# Nanobody replacements against 8-oxo-dGTP diphosphatase

The target is 8-oxo-dGTP diphosphatase from Gammaproteobacteria: MPNTEVNPCVHVAVGVVFNSQGQILIARRHEGAHQGGLWEFPGGKVELGESVCEALLRELDEELGISIHTDRCVQLIEIQHSYTDKDVLLDVWLVSEFTGEAVGKEGQPLCWVTPDKLSEYQFPKANEAIIDAILNGLNEK

The starting nanobody, numbered sequentially like the target, is: DVQLQESGGGLVQAGGSLRLSCAASGSLSNFYATGWWRQAPGKEREFVARILLSGRIELADSVKGRFTISIDSAENTLALQMNRLKPEDTAVYYCFAFRGREYWGQGTQVTVSS

Structure prediction before any mutation:
Amino acid sequence: MPNTEVNPCVHVAVGVVFNSQGQILIARRHEGAHQGGLWEFPGGKVELGESVCEALLRELDEELGISIHTDRCVQLIEIQHSYTDKDVLLDVWLVSEFTGEAVGKEGQPLCWVTPDKLSEYQFPKANEAIIDAILNGLNEK
Amino acid sequence: DVQLQESGGGLVQAGGSLRLSCAASGSLSNFYATGWWRQAPGKEREFVARILLSGRIELADSVKGRFTISIDSAENTLALQMNRLKPEDTAVYYCFAFRGREYWGQGTQVTVSS
Repeated sequence: MPNTEVNPCVHVAVGVVFNSQGQILIARRHEGAHQGGLWEFPGGKVELGESVCEALLRELDEELGISIHTDRCVQLIEIQHSYTDKDVLLDVWLVSEFTGEAVGKEGQPLCWVTPDKLSEYQFPKANEAIIDAILNGLNEK
Repeated sequence: DVQLQESGGGLVQAGGSLRLSCAASGSLSNFYATGWWRQAPGKEREFVARILLSGRIELADSVKGRFTISIDSAENTLALQMNRLKPEDTAVYYCFAFRGREYWGQGTQVTVSS
């Protein structure tokens, strides 16, 4: 049997956070960060021993100061992307309920956007599948 | 605005079966998630079962192997088949749907006698 070495896989939790009006939270990356100035959905790495929803709870509190209800989060899509030195799994979850008021705790701008206006913002190319999945979920099949 | 209405609750002896139904005013195939939650007296509402837009089905550990969830697209209803019921399954069962906002039914009582 062939011996194959598997690339390290980075598991990233991505939160699509809806408010009570059906708008989605996006944040602008700092100019000095990777792909600075582009918009993104909040989230971060899933750490050892965490579920994806536990990672989202931690990351959204740290970045935005909101507390989500993890048992109400639902998976939207998984996006696997391979780089030369690692694989990345973007594990995208919808967040329907939270407490607190979202603020950019690192000073990053935030915006609440209706799903149909997401295309008016510049996102990293890898996030296009996330936007497509959001919009397809709202369209009639 | 989506309206959800449950039916099919009632009294049943342990080991028995019930089938819950949830009628929706909008197409159930257009929600990110549809499912069932329950609340026993003195307890918090807890997850039971859901169907994601992808078709993926998720069940709470306590009901795996006993409960089955499905959507009837022709009748636009969500069903929960509950088999081998236990007294611990006694609760008000709520239909739930999510499409950017959460929608909840009024609930239907399921009582399992020993």

All structures and outcomes below are computed predictions, plausible but unchecked by experiment.

## S29P and G100T

Q: Binder S29, in CDR1, grazes target K141, while G100, in CDR3, brushes target F18, N19 and G22. What do S29P and G100T do to the starting design?

A: They make a better predicted binder, which becomes the baseline. P29 has no lasting target contact, but T100 packs against target F18, G22 and L138, plausibly filling space that glycine leaves empty. Binder A33 and R56 lose contacts with target V74 and Q75, respectively. Neither replacement can be credited separately.

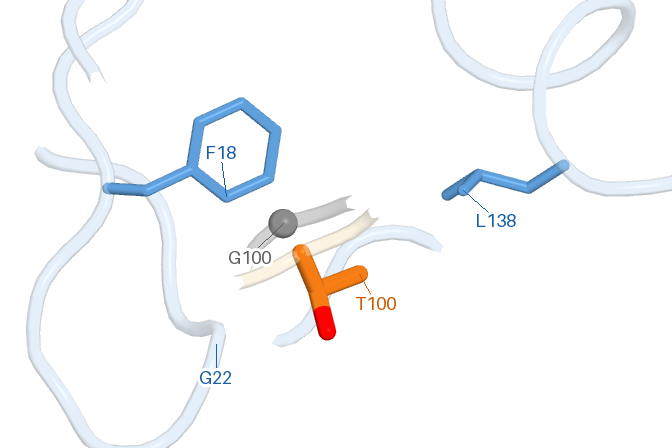
G100T is shown beside target F18, G22 and L138, with the old side chain gray, the new one orange and target residues blue. Here and below, any dashes link polar atoms that lie close in one sampled model; some don't hold up in repeat predictions, and the text doesn't count them.

## R101P and E102D

Q: In CDR3, R101 skims target S20, and E102 lies against target R72 and S96, forming a salt bridge and a hydrogen bond, respectively. How do R101P and E102D fare?

A: The design is a far poorer predicted binder. D102 keeps both polar bonds but loses the packing, and P101 still only skims S20. Binder R50 and T100 also lose packing on target V74 and L138. The shorter acid may cover too little surface, or proline may strain the loop.

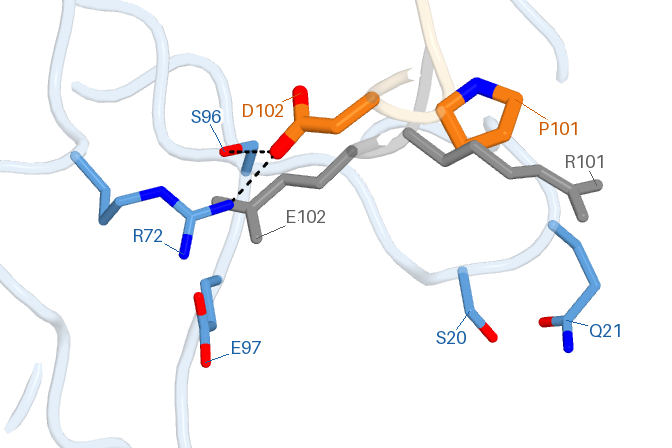
E102D and R101P appear with target S20, R72, S96 and E97.

## L53K and T100G

Q: L53, in CDR2, rests on target G137, and T100 on target F18, G22 and L138. What follows from L53K and T100G?

A: A poorer predicted binder results. K53 still rests on G137, but G100 makes only glancing contacts, and binder R99 loses its hydrogen bond to the target L138 backbone. This suggests that a side chain at 100 helps seat CDR3, though the lysine could share responsibility.

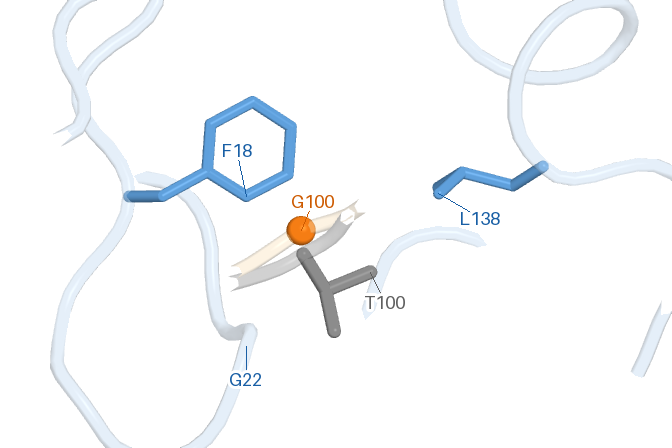
T100G is drawn with target F18, G22 and L138.

## Y32M and L53Q

Q: Y32, in CDR1, contacts target F18, L76, L94, G137 and L138 and hydrogen-bonds to the target I134 backbone. L53 meets target G137. What happens with Y32M and L53Q?

A: This is a much poorer predicted binder, with no reliable placement on the target. New contacts therefore cannot be read. Flexible methionine may fill the hydrophobic patch less well than a flat ring, although the polar glutamine could also matter.

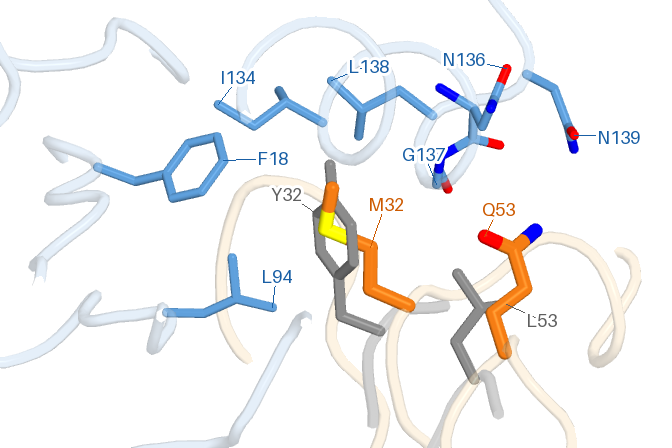
Y32M and L53Q are shown with target F18, L94, I134, G137 and L138.

## L52F and E102V

Q: L52, in CDR2, packs against target V74, while E102 bonds to target R72 and S96. How does the design respond to L52F and E102V?

A: It becomes a far poorer predicted binder. F52 reaches target V74 and Q75, but V102 only brushes target S96 and E97. Binder A33 and R56 regain contacts, while W37, R50 and L53 lose some. Removing the salt bridge and hydrogen bond is a likely cost, and the bulkier ring may disturb its neighbors.

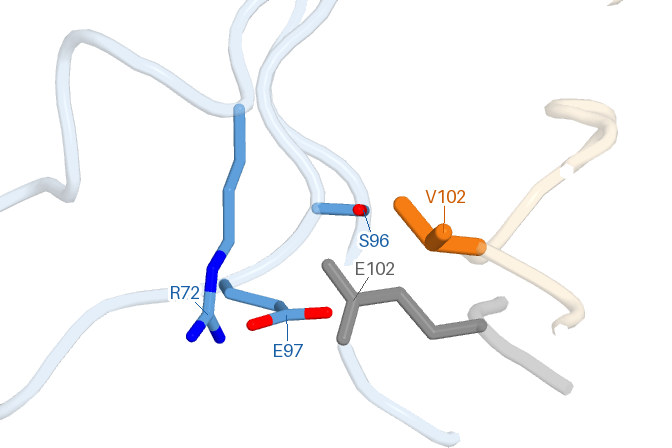
E102V appears beside target R72, S96 and E97.

## N30W

Q: N30, in CDR1, lightly touches target G137 and E140. What does N30W change?

A: The replacement gives a poorer predicted binder. W30 packs against target E140, so the contacts alone do not explain the decline. A large hydrophobic ring may be ill suited to the target's polar, charged tail.

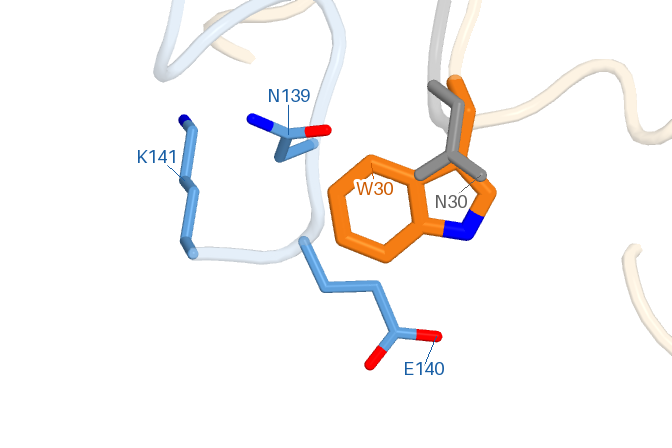
N30W is shown with target N139, E140 and K141.

## Y32D and F98I

Q: Y32 covers the hydrophobic patch around target L76, L94 and L138. F98, in CDR3, lies against target F18, V74, L94 and S96. What comes of Y32D and F98I?

A: The outcome is a far poorer predicted binder, for which no dependable pose emerges. Two central aromatic rings disappear together. Placing aspartate's charge among leucines is probably costly, and isoleucine may cover less of the neighboring surface.

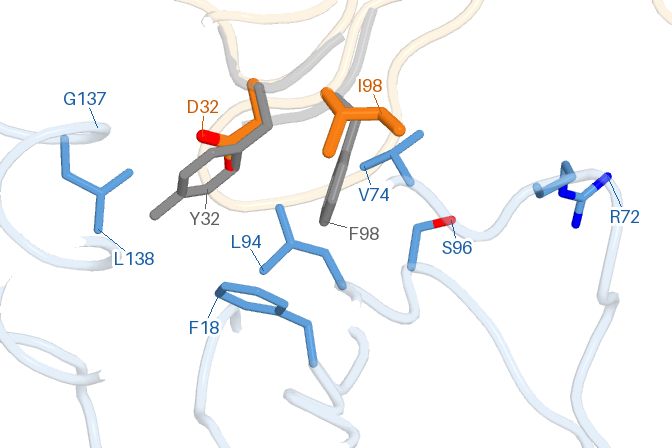
Y32D and F98I are overlaid on the earlier design's pose, near target F18, V74, L94 and L138.

## N30I and R101N

Q: N30 has faint contact with target G137 and E140, as R101 does with target S20. How do N30I and R101N compare with the baseline?

A: Together they yield a much poorer predicted binder. I30 packs against target E140 and K141, and N101 hydrogen-bonds to the target S20 backbone. These gains leave the result unexplained, though isoleucine, like tryptophan, puts a hydrophobic group beside charged residues.

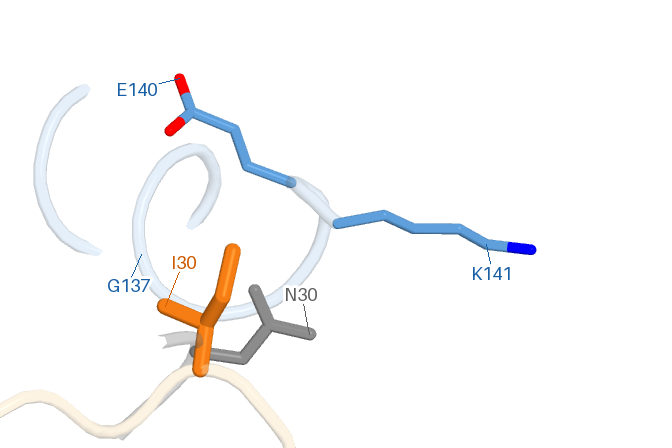
N30I is drawn with target G137, E140 and K141.

## R101I

Q: R101 sits in CDR3, just reaching target S20. What is the effect of R101I?

A: The design is a better predicted binder and takes over as the baseline. I101 packs against S20, perhaps because its branched side chain fits this target loop more snugly than flexible arginine. Binder Y32 loses packing on target F18, and E102 on target R72. E102 also moves away from the like charge of target E97, which may help.

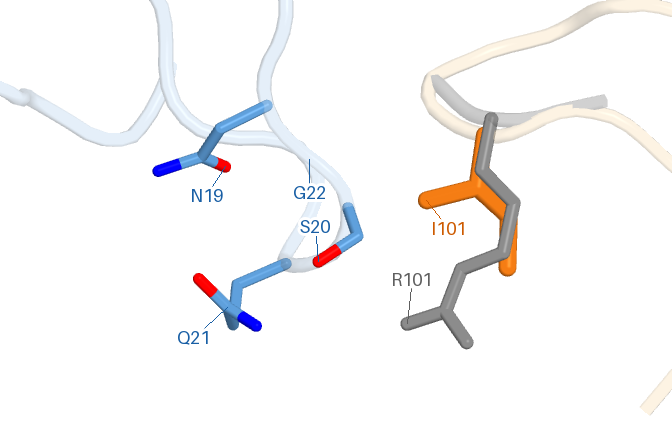
R101I appears with target N19, S20, Q21 and G22.

## R99F

Q: R99, in CDR3, lies against target L138 and hydrogen-bonds to its backbone. Where does R99F lead?

A: It leads to a far poorer predicted binder. F99 keeps the packing but cannot make the side-chain hydrogen bond, and the pose shifts. Binder Y32 and L53 lose target G137, and T100 loses L138. Arginine seems to anchor the nanobody at the end of this target helix.

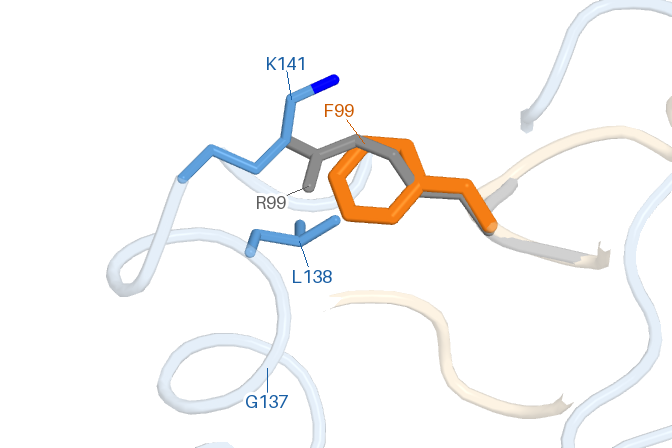
R99F is shown beside target G137, L138 and K141.

## N30L and L52R

Q: In the current baseline, N30 hydrogen-bonds to the target N139 backbone, and L52 rests on target V74. What do N30L and L52R bring?

A: They produce a much poorer predicted binder whose position on the target is uncertain. Leucine cannot reproduce asparagine's side-chain hydrogen bond, and arginine brings charge to a hydrophobic contact. Either could be responsible.

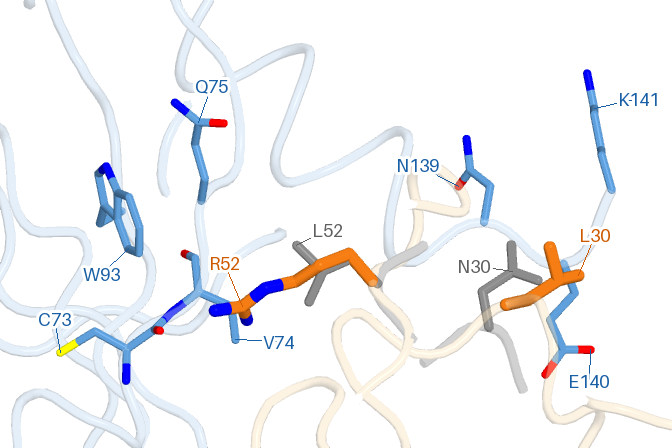
N30L and L52R are laid onto the earlier design's pose, with target V74, Q75, N139 and E140.

## P29Y and R50Y

Q: P29 has no stable target contact. R50, in CDR2, packs against target V74 and hydrogen-bonds to the target D71 backbone. How do P29Y and R50Y turn out?

A: The pair makes a poorer predicted binder. Y50 keeps both interactions, Y29 meets target K141, and binder N30 and R56 gain hydrogen bonds. The contacts offer little explanation, although binder E102 again approaches target E97. Losing proline's rigidity or arginine's charge near D71 might contribute.

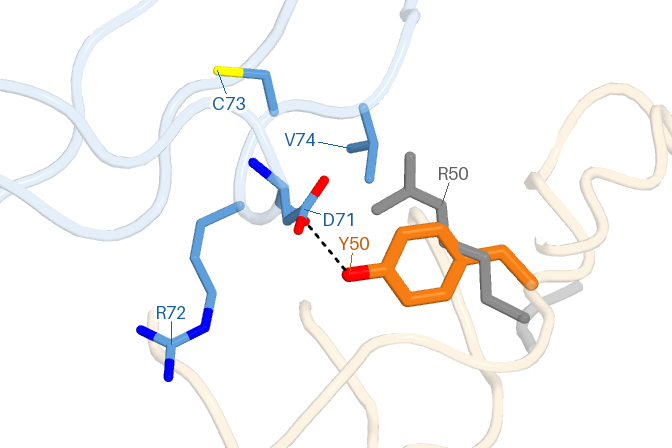
R50Y is drawn with target D71, R72, C73 and V74.

## L52I and T100R

Q: L52 contacts target V74, and T100 contacts target F18, G22 and L138. What difference do L52I and T100R make?

A: The design is about as good a predicted binder as the baseline, which stays in place. I52 retains V74. R100 keeps L138 and exchanges the other contacts for a salt bridge with target E140. Binder Y32 and E102 regain packing on target F18 and R72, respectively. The gains and losses may balance.

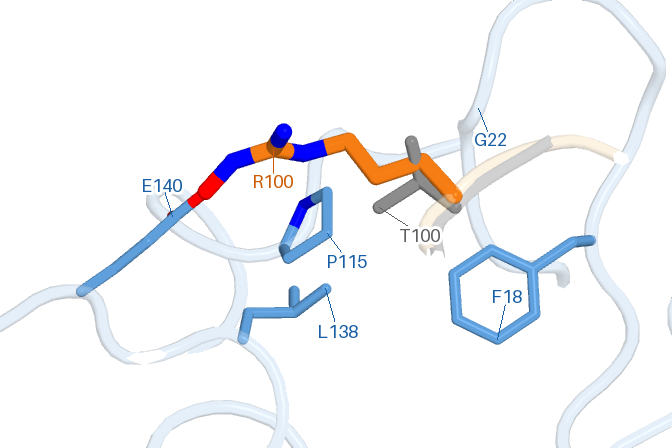
T100R appears with target F18, G22, L138 and E140.

## N30P and Y32K

Q: N30 bonds to the target N139 backbone. Y32 bonds to the target I134 backbone and packs against target L76, L94, G137 and L138. What results from N30P and Y32K?

A: A far poorer predicted binder emerges, and it cannot be placed with confidence. Lysine would bring charge into the hydrophobic patch, while proline removes a hydrogen-bond donor and may distort CDR1.

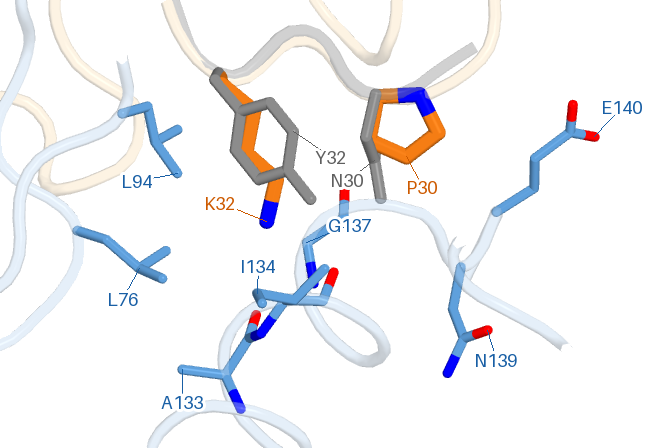
Y32K and N30P are superimposed on the earlier design's pose, near target L76, L94, I134 and N139.

## Y32F and A33V

Q: Y32 occupies the hydrophobic patch, bonded to the target I134 backbone, while its CDR1 neighbor A33 grazes target V74. What do Y32F and A33V do?

A: This design is a better predicted binder, so both replacements enter the baseline. F32 gives up the hydrogen bond but packs against target L76, L94, I134, G137 and L138. V33 packs against V74, and binder E102 regains packing on target R72. The ring appears more important than its hydroxyl, though valine may supply some or all of the gain.

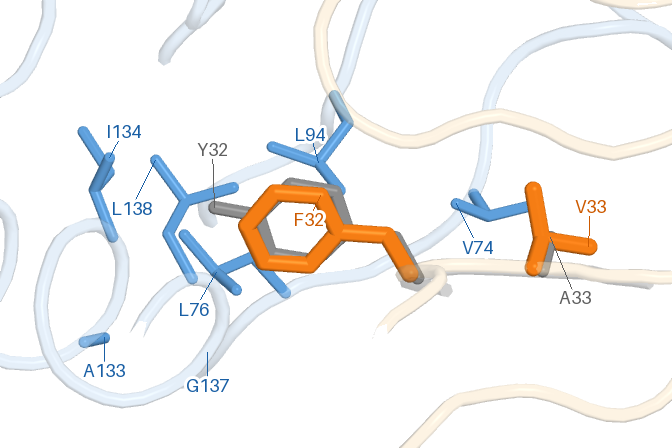
Y32F and A33V are shown with target V74, L76, L94, I134 and L138.

## T100G and I101V

Q: T100 sits against target F18, G22 and L138, and I101 against target S20. How do T100G and I101V fare?

A: The result is a poorer predicted binder. Both smaller residues only skim the target. Binder R99 gains contact with target E140 but loses its hydrogen bond to the L138 backbone, as in the earlier T100G design, and binder L53 and E102 lose packing. CDR3 probably needs more bulk here.

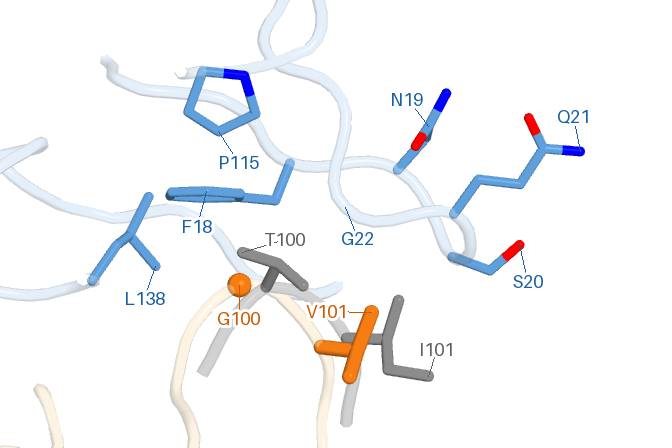
T100G and I101V appear with target F18, S20, G22 and L138.

## What the target wants

The best design carries S29P, Y32F, A33V, G100T and R101I. It is a far better predicted binder than the start, with a confidently modelled interface.

Its sequence is: DVQLQESGGGLVQAGGSLRLSCAASGSLPNFFVTGWWRQAPGKEREFVARILLSGRIELADSVKGRFTISIDSAENTLALQMNRLKPEDTAVYYCFAFRTIEYWGQGTQVTVSS

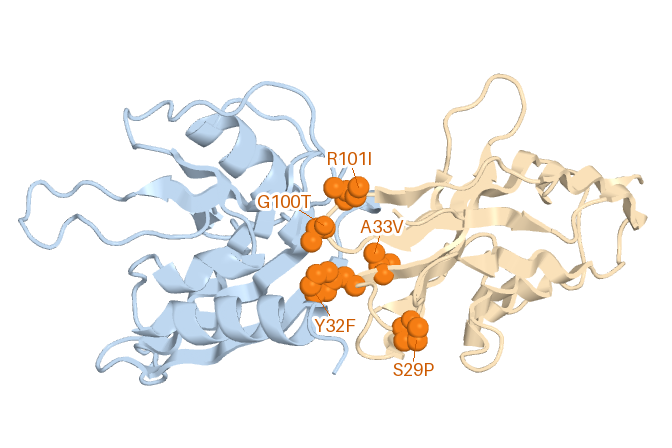
The whole final complex shows the target in pale blue and the binder in pale orange, with side chains that differ from the start as orange spheres.

The predictions favor a hydrophobic center. Binder F32 and F98 place aromatic rings over the surface formed by target F18, L76, L94, I134 and L138, while the aliphatic V33 and L52 cover target V74. In CDR3, they favor threonine over glycine at 100, with arginine apparently tolerated, and isoleucine at 101 against target S20.

Around that center, the predictions favor keeping polar partners: binder R99 for the target L138 backbone, E102 for target R72 and S96, R50 near target D71, and the small N30 beside the target's tail. Binder W37 and W104 also pack against target R72, and R56 bonds to target Q75, but these positions go untested.

The clearest things to avoid are tryptophan at binder position 30 and phenylalanine at 99. With less certainty, since the evidence comes from paired replacements, the predictions also disfavor other hydrophobic residues at 30, nonaromatic residues at 32, charge at 52, and a shorter or uncharged side chain at 102.